# Fitting a nanobody to the helical surface of a dioxygenase

The surface this nanobody covers is mostly helical, with exposed hydrophobic side chains set among charged and polar ones. It belongs to our target, a 4,5-dioxygenase from Pseudomonadota. Every structure and binding outcome here is a computed prediction, untested by experiment.

Target sequence: MKYHAHIYWTSKFEKEIALELRIPLHNNKCGLGKIHDTQVGPHTFPMYQVSFDDSNKNFVEAFLKTHRNGLSILLHQITKEGDLYDHTLGARWLGNELKLNLEIFEEE

Starting nanobody: EVQLVESGGGVVQPGGSLRLSCAASGFTFSRYILYWYRQAAGIERELIASIFMLGRTDYVDSVKGRFTISRDNSENTMYLQMNSLRAEDTGLYYCAAEGETSSGEFLDYWGQGTLVTVSS

This is the structural model for those sequences.
Amino acid sequence: MKYHAHIYWTSKFEKEIALELRIPLHNNKCGLGKIHDTQVGPHTFPMYQVSFDDSNKNFVEAFLKTHRNGLSILLHQITKEGDLYDHTLGARWLGNELKLNLEIFEEE
Amino acid sequence: EVQLVESGGGVVQPGGSLRLSCAASGFTFSRYILYWYRQAAGIERELIASIFMLGRTDYVDSVKGRFTISRDNSENTMYLQMNSLRAEDTGLYYCAAEGETSSGEFLDYWGQGTLVTVSS
């Protein structure tokens, strides 16, 4: 099974918190996406993507729960149900839920 | 040349204290997460304390409440204050630094270790 986490920030201070998490995530075999300072796809806040799988899922989820330091994080599996499901019913939020632009998934 | 050099190790009685130092040359600590590891004879190296760039700290349970990691970026030095030392704290203590460059390259540097012996 494959998973994504999206780590968001809403301020310059939160960005510094989010970016320093990249180091331990990298050391624990996560794929790290590009740093997006503007909206991309459904993500209306700045963020980056973390890619992981069953081999490190337990570490990643525990690490993010304890080290998010107030950040909002969207966790989801990559499923055959599609992106709308994966980002809604198939998703879990750590911290405050942020608004997503879901219309892009409905247009296909 | 890039180096991390640990100092402050030695022999101490149980219940005693030591303060370890880790000094960097050839780079600056400010953009790095800093770590202390220890290694007892015949055992894998264990991460025991971390300090993030913004000053947040993390410890393994076996040292929590007894050890304190700190950093002084202006002196390019990291410290480990070790209190209430126990025989099981005996080992070689390493400092490490890890960072990410602006181009996305991940770097890590390691010291050579300083020996701590806790015995009566």

Numbering is sequential along each chain, following no antibody scheme.

## 1. Glu100Met

After Glu100Met in CDR3, does the nanobody bind more or less avidly? Apparently neither; predicted binding is about the same.

The glutamate forms a salt bridge with target Arg22. Methionine instead lies against target Arg22 and Ile23, while nearby contacts shift. Nonpolar packing may make up for the lost charge pair. The starting sequence remains our working design.

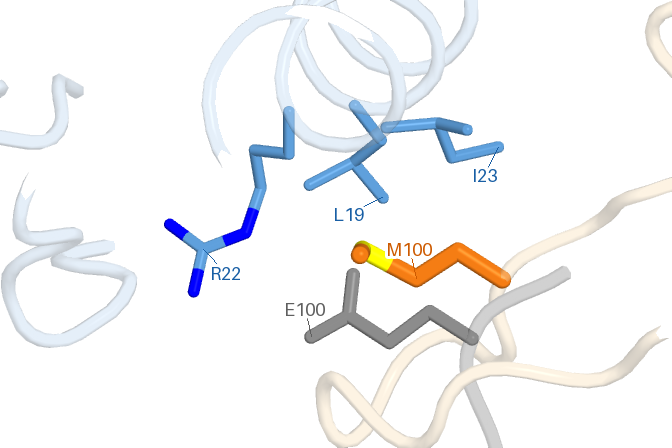
Glu100Met beside target Leu19, Arg22 and Ile23, with the old side chain gray, the new one orange and target residues blue. In every panel, a dashed line is a polar contact in that particular model; the text follows the consensus of the predictions, so the two can differ.

## 2. Arg56Lys

Does Arg56Lys in CDR2 make a better binder than the working design? No, they are predicted to be on par.

Arginine only grazes target Asn69, whereas lysine rests against target His67. The positive charge survives, the new contact brings no evident benefit, and arginine stays.

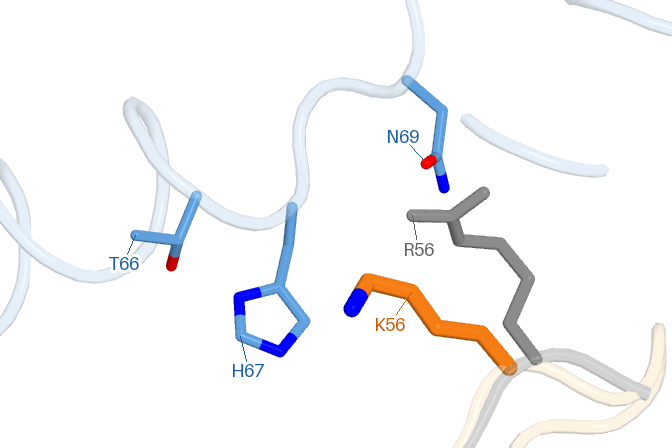
Arg56Lys with target Thr66, His67 and Asn69.

## 3. Phe52His

Does Phe52His in CDR2 weaken or strengthen the grip? It greatly weakens the predicted grip.

Phenylalanine lies against target Glu20 and His67. With histidine, the nanobody cannot be placed reliably, so we can only infer that a smaller, more polar ring fills this spot poorly.

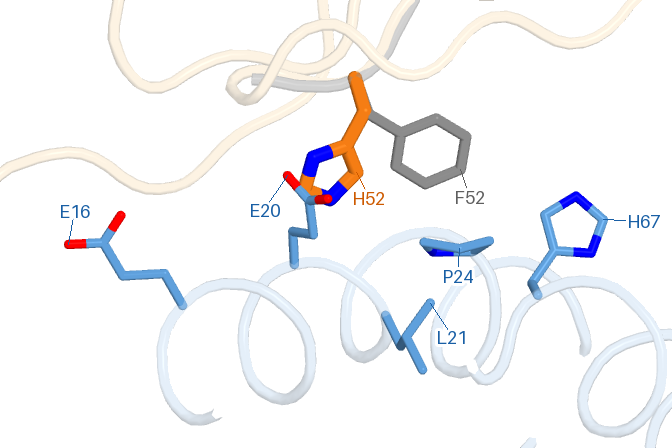
Phe52His laid onto the earlier pose, near target Glu20, Pro24 and His67.

## 4. Arg56Asn

Is the Arg56Asn variant worse at binding than the working design? No, the predictions are comparable.

Asparagine turns a glancing contact with target Asn69 into a hydrogen bond. Perhaps that bond merely replaces one with water. The substitution is not kept.

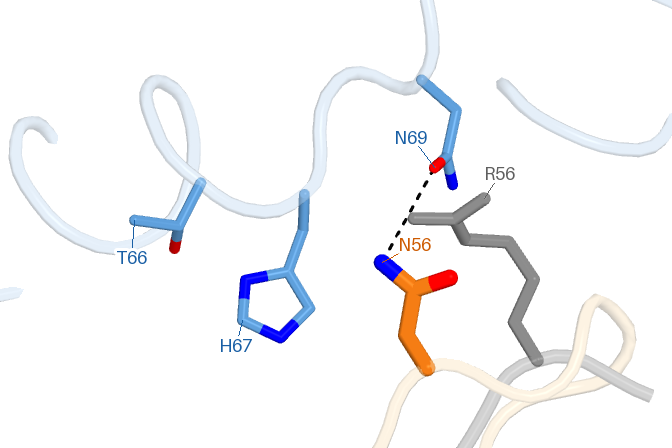
Arg56Asn with target Thr66, His67 and Asn69.

## 5. Phe52Leu

Should we count Phe52Leu as a gain of binding? No, it brings a large predicted loss.

The ring that meets target Glu20 and His67 is gone, and no dependable binding arrangement emerges. Since leucine is also hydrophobic, the ring's size and flat shape probably matter.

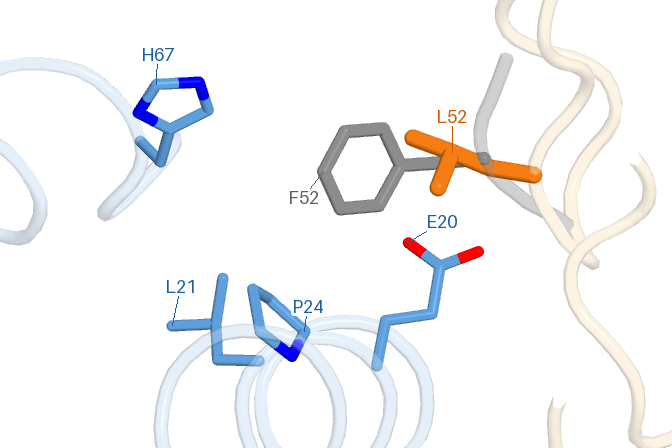
Phe52Leu with target Glu20, Leu21, Pro24 and His67.

## 6. Glu100Arg

With Glu100Arg, is binding more or less avid? Much less avid, the prediction suggests.

The salt-bridge partner of target Arg22 becomes positive itself, and the nanobody's placement is uncertain. Because neutral methionine is tolerated, repulsion or crowding is a likelier cause than the missing bridge.

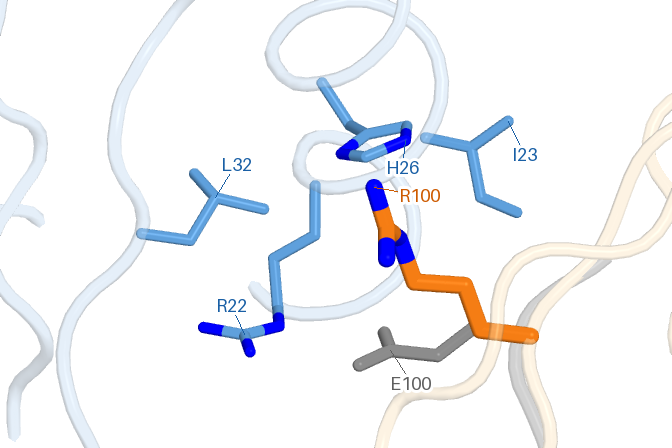
Glu100Arg laid onto the earlier pose, near target Arg22, Ile23 and His26.

## 7. Phe52Tyr and Asp58His

Do Phe52Tyr and Asp58His, both in CDR2, make a better binder? Yes, the pair is predicted to bind better, and both enter the working design.

Tyrosine preserves the ring's contacts with target Glu20 and His67. Histidine loses aspartate's hydrogen bond to target His67 but still leans on it. Binder Ile33, Leu54 and Glu100 gain packing against target Pro24, Glu20 and Ile23, respectively. The fit may be closer overall, though neither substitution can take the credit alone.

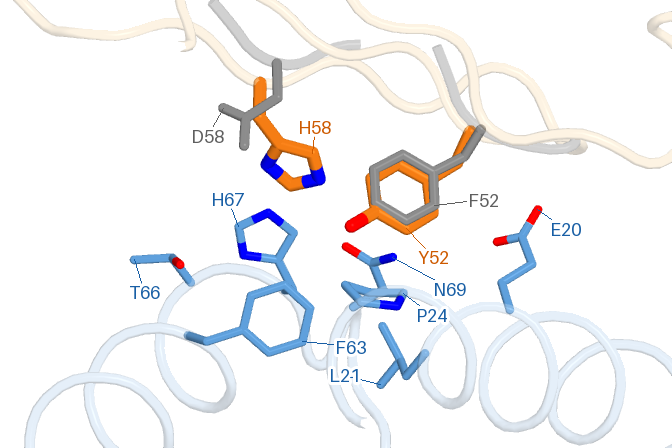
Phe52Tyr and Asp58His near target Glu20, Pro24 and His67.

## 8. Asp108Ser

Does Asp108Ser in CDR3 loosen or tighten the hold? It tightens the modelled hold, and serine is carried forward.

Neither residue touches the target steadily, so local contacts do not explain this. Elsewhere, binder Leu54 picks up contact with target Ile17. An indirect effect of charge or loop shape is possible.

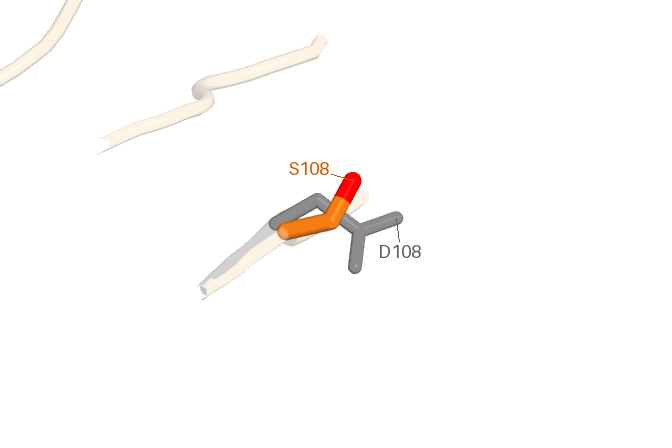
Asp108Ser, with no target residue close enough to draw.

## 9. Arg56Leu and Glu100Asp

Is a variant with Arg56Leu and Glu100Asp worse than the working design? Yes, its predicted binding is far worse.

In the working design, Arg56 now hydrogen-bonds to target Asn69 and packs against it; leucine keeps only the packing. Aspartate loses the bridge to target Arg22 and scarcely reaches Ile23, while binder Phe106 loses target Leu32. Aspartate may be too short, but the two effects cannot be separated.

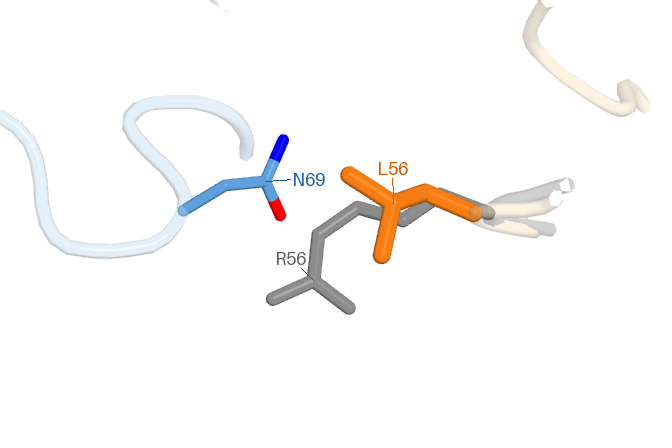
Arg56Leu beside target Asn69.

## 10. Arg56Asn

Does Arg56Asn make a better binder in this newer background? No, the two are again computed to be on par.

This time asparagine gives up the hydrogen bond and only brushes target Asn69, which suggests that the bond is dispensable. Arginine stays.

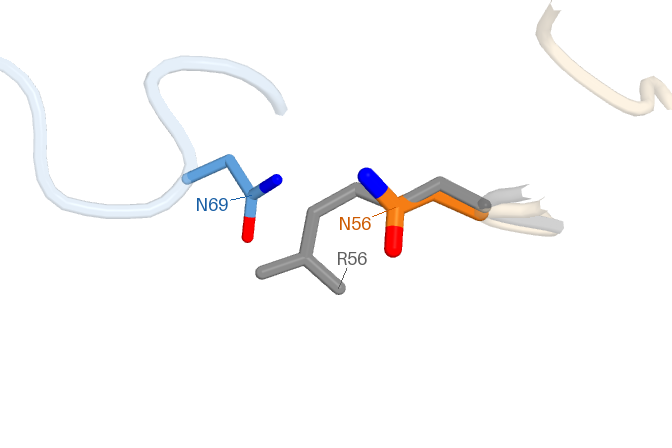
Arg56Asn beside target Asn69.

## 11. Glu98Met

Would you expect Glu98Met in CDR3 to weaken or strengthen the grip? It strengthens the predicted grip and joins the working design.

Glutamate hydrogen-bonds to target Asn27, whereas methionine only skims target Ile23 and Asn27. Those contacts do not explain the gain. Possibly a neutral side chain is cheaper to withdraw from water beside this hydrophobic patch.

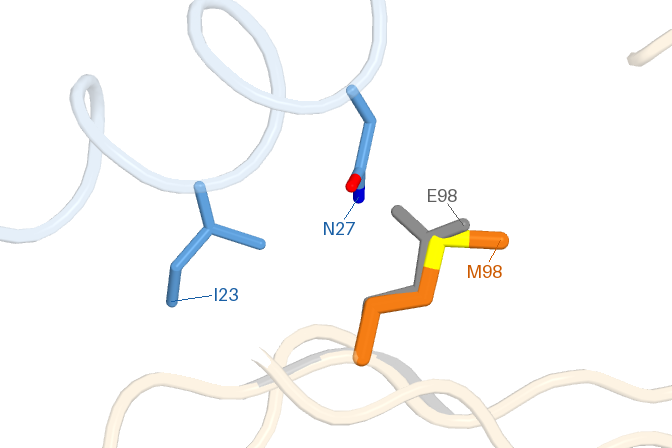
Glu98Met with target Ile23 and Asn27.

## 12. Ile33Leu and Tyr52Phe

Do Ile33Leu in CDR1 and Tyr52Phe together gain binding? No, they are predicted to lose a great deal.

Leucine keeps isoleucine's contacts with target Ile23 and Pro24 and adds Glu20. However, the ring at binder position 52 loses target Pro24, and binder Leu54 loses its packing against target Glu16, Ile17 and Glu20. Altered branching, the missing hydroxyl or both may shift CDR2 on the helix.

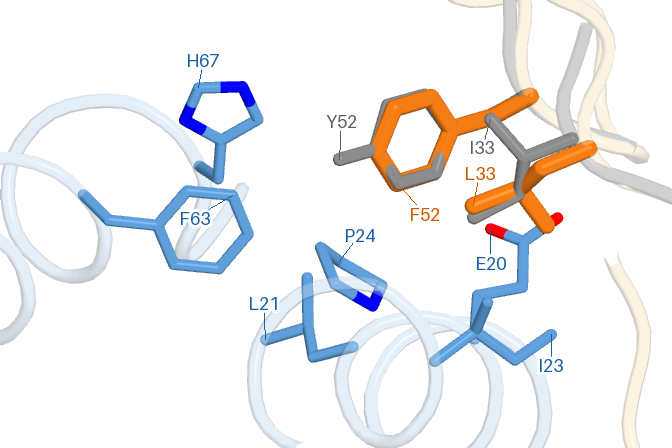
Ile33Leu and Tyr52Phe near target Glu20, Ile23, Pro24 and His67.

## 13. Arg56Gly and Glu100Asp

After Arg56Gly and Glu100Asp, does the nanobody bind more or less avidly? Far less avidly, by the prediction.

Glycine loses touch with target Asn69, and binder Leu54 parts from target Phe13. Aspartate again forfeits the bridge to target Arg22 and most contact with Ile23. Its presence in two poor pairs makes it suspect, although glycine could also loosen CDR2.

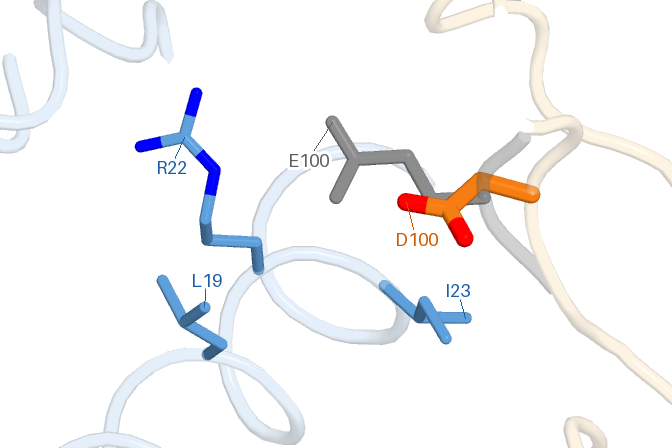
Glu100Asp with target Leu19, Arg22 and Ile23.

## 14. Gly99Ile and Ser108Tyr

Is the version with Gly99Ile and Ser108Tyr the better binder? No, it is predicted to be much poorer.

These small CDR3 residues lightly touch target Ile23 and Asn27, respectively. Enlarging both leaves no trustworthy model of the complex. Either could crowd the helix, or the loop may need glycine's backbone freedom.

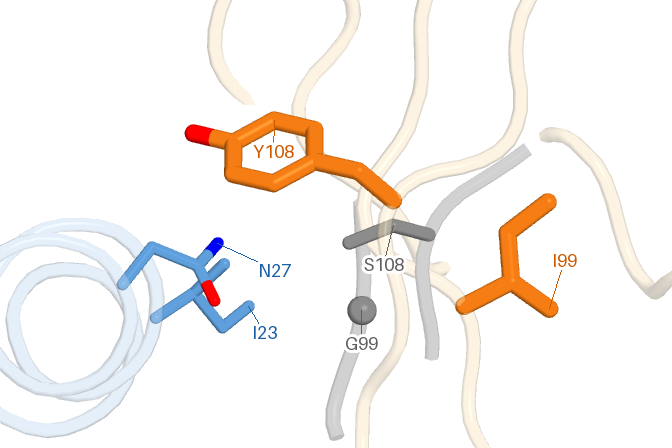
Gly99Ile and Ser108Tyr laid onto the earlier pose, beside target Ile23 and Asn27.

## 15. Ile33Tyr and Glu100Trp

Do Ile33Tyr and Glu100Trp weaken or strengthen the hold? They sharply weaken the computed hold.

Both original residues rest on target Ile23, with isoleucine also meeting Pro24 and glutamate pairing with Arg22. Two large rings may overfill this space, but the variant has no reliable placement to confirm it.

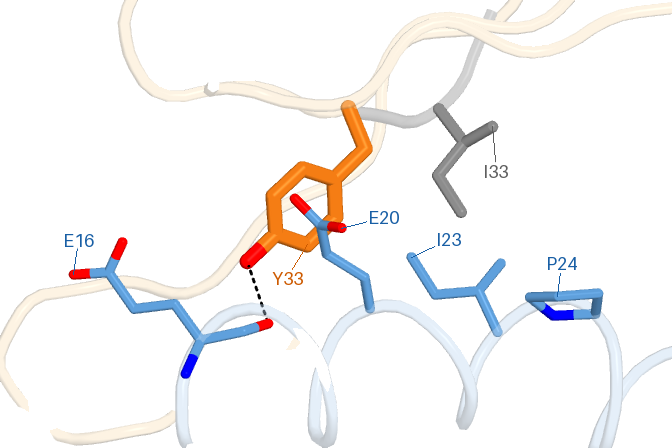
Ile33Tyr with target Glu16, Glu20, Ile23 and Pro24.

## 16. Ile33Leu and Tyr52Arg

Is binding worse with Ile33Leu and Tyr52Arg? Yes, it is predicted to be far worse.

Isoleucine and tyrosine together cover target Glu20, Ile23, Pro24 and His67. Arginine could in principle pair with that glutamate, yet no convincing complex results. Losing the ring is a plausible cause, though leucine also appears in step 12 and may contribute.

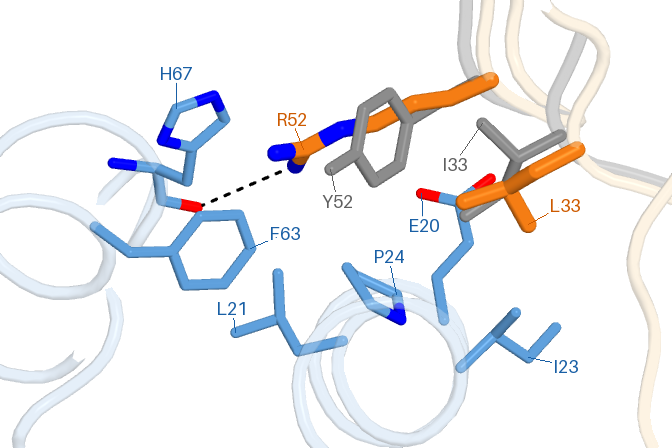
Ile33Leu and Tyr52Arg near target Glu20, Ile23, Pro24 and His67.

## What this target wants

The best design carries Phe52Tyr, Asp58His, Glu98Met and Asp108Ser. It is predicted to bind far better than the start, with moderate confidence in the modelled interface.

Final nanobody: EVQLVESGGGVVQPGGSLRLSCAASGFTFSRYILYWYRQAAGIERELIASIYMLGRTHYVDSVKGRFTISRDNSENTMYLQMNSLRAEDTGLYYCAAMGETSSGEFLSYWGQGTLVTVSS

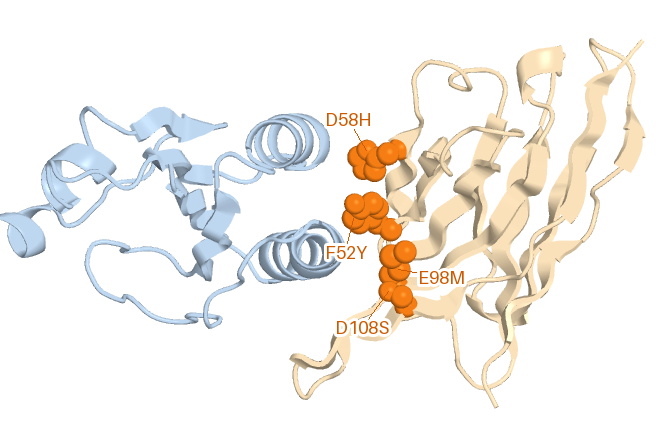
The final complex, with the target pale blue, the binder pale orange and side chains that differ from the start as orange spheres.

The predictions favor a six-membered aromatic ring at binder position 52, against target Glu20, Pro24 and His67, best seen as tyrosine accompanied by His58. At position 100, they favor a side chain that reaches target Arg22 and Ile23, either glutamate or methionine. They prefer neutral methionine at 98 and serine at 108 to the original acids, while position 56 accepts arginine, lysine or asparagine.

Hydrophobic residues complete the interface. Binder Ile33 covers target Ile23 and Pro24, and binder Phe106 meets target Arg22, Ile23, His26 and Leu32. Binder Met53 and Leu54 form backbone hydrogen bonds to target Glu20, with the leucine also covering Phe13, Glu16 and Ile17. Of these four, only Ile33 is ever varied.

The predictions argue against histidine or leucine at 52 and arginine at 100. Less certainly, since these appear only in pairs, they also discourage arginine at 52, aspartate or tryptophan at 100, replacing Ile33, and adding bulk at 99 and 108.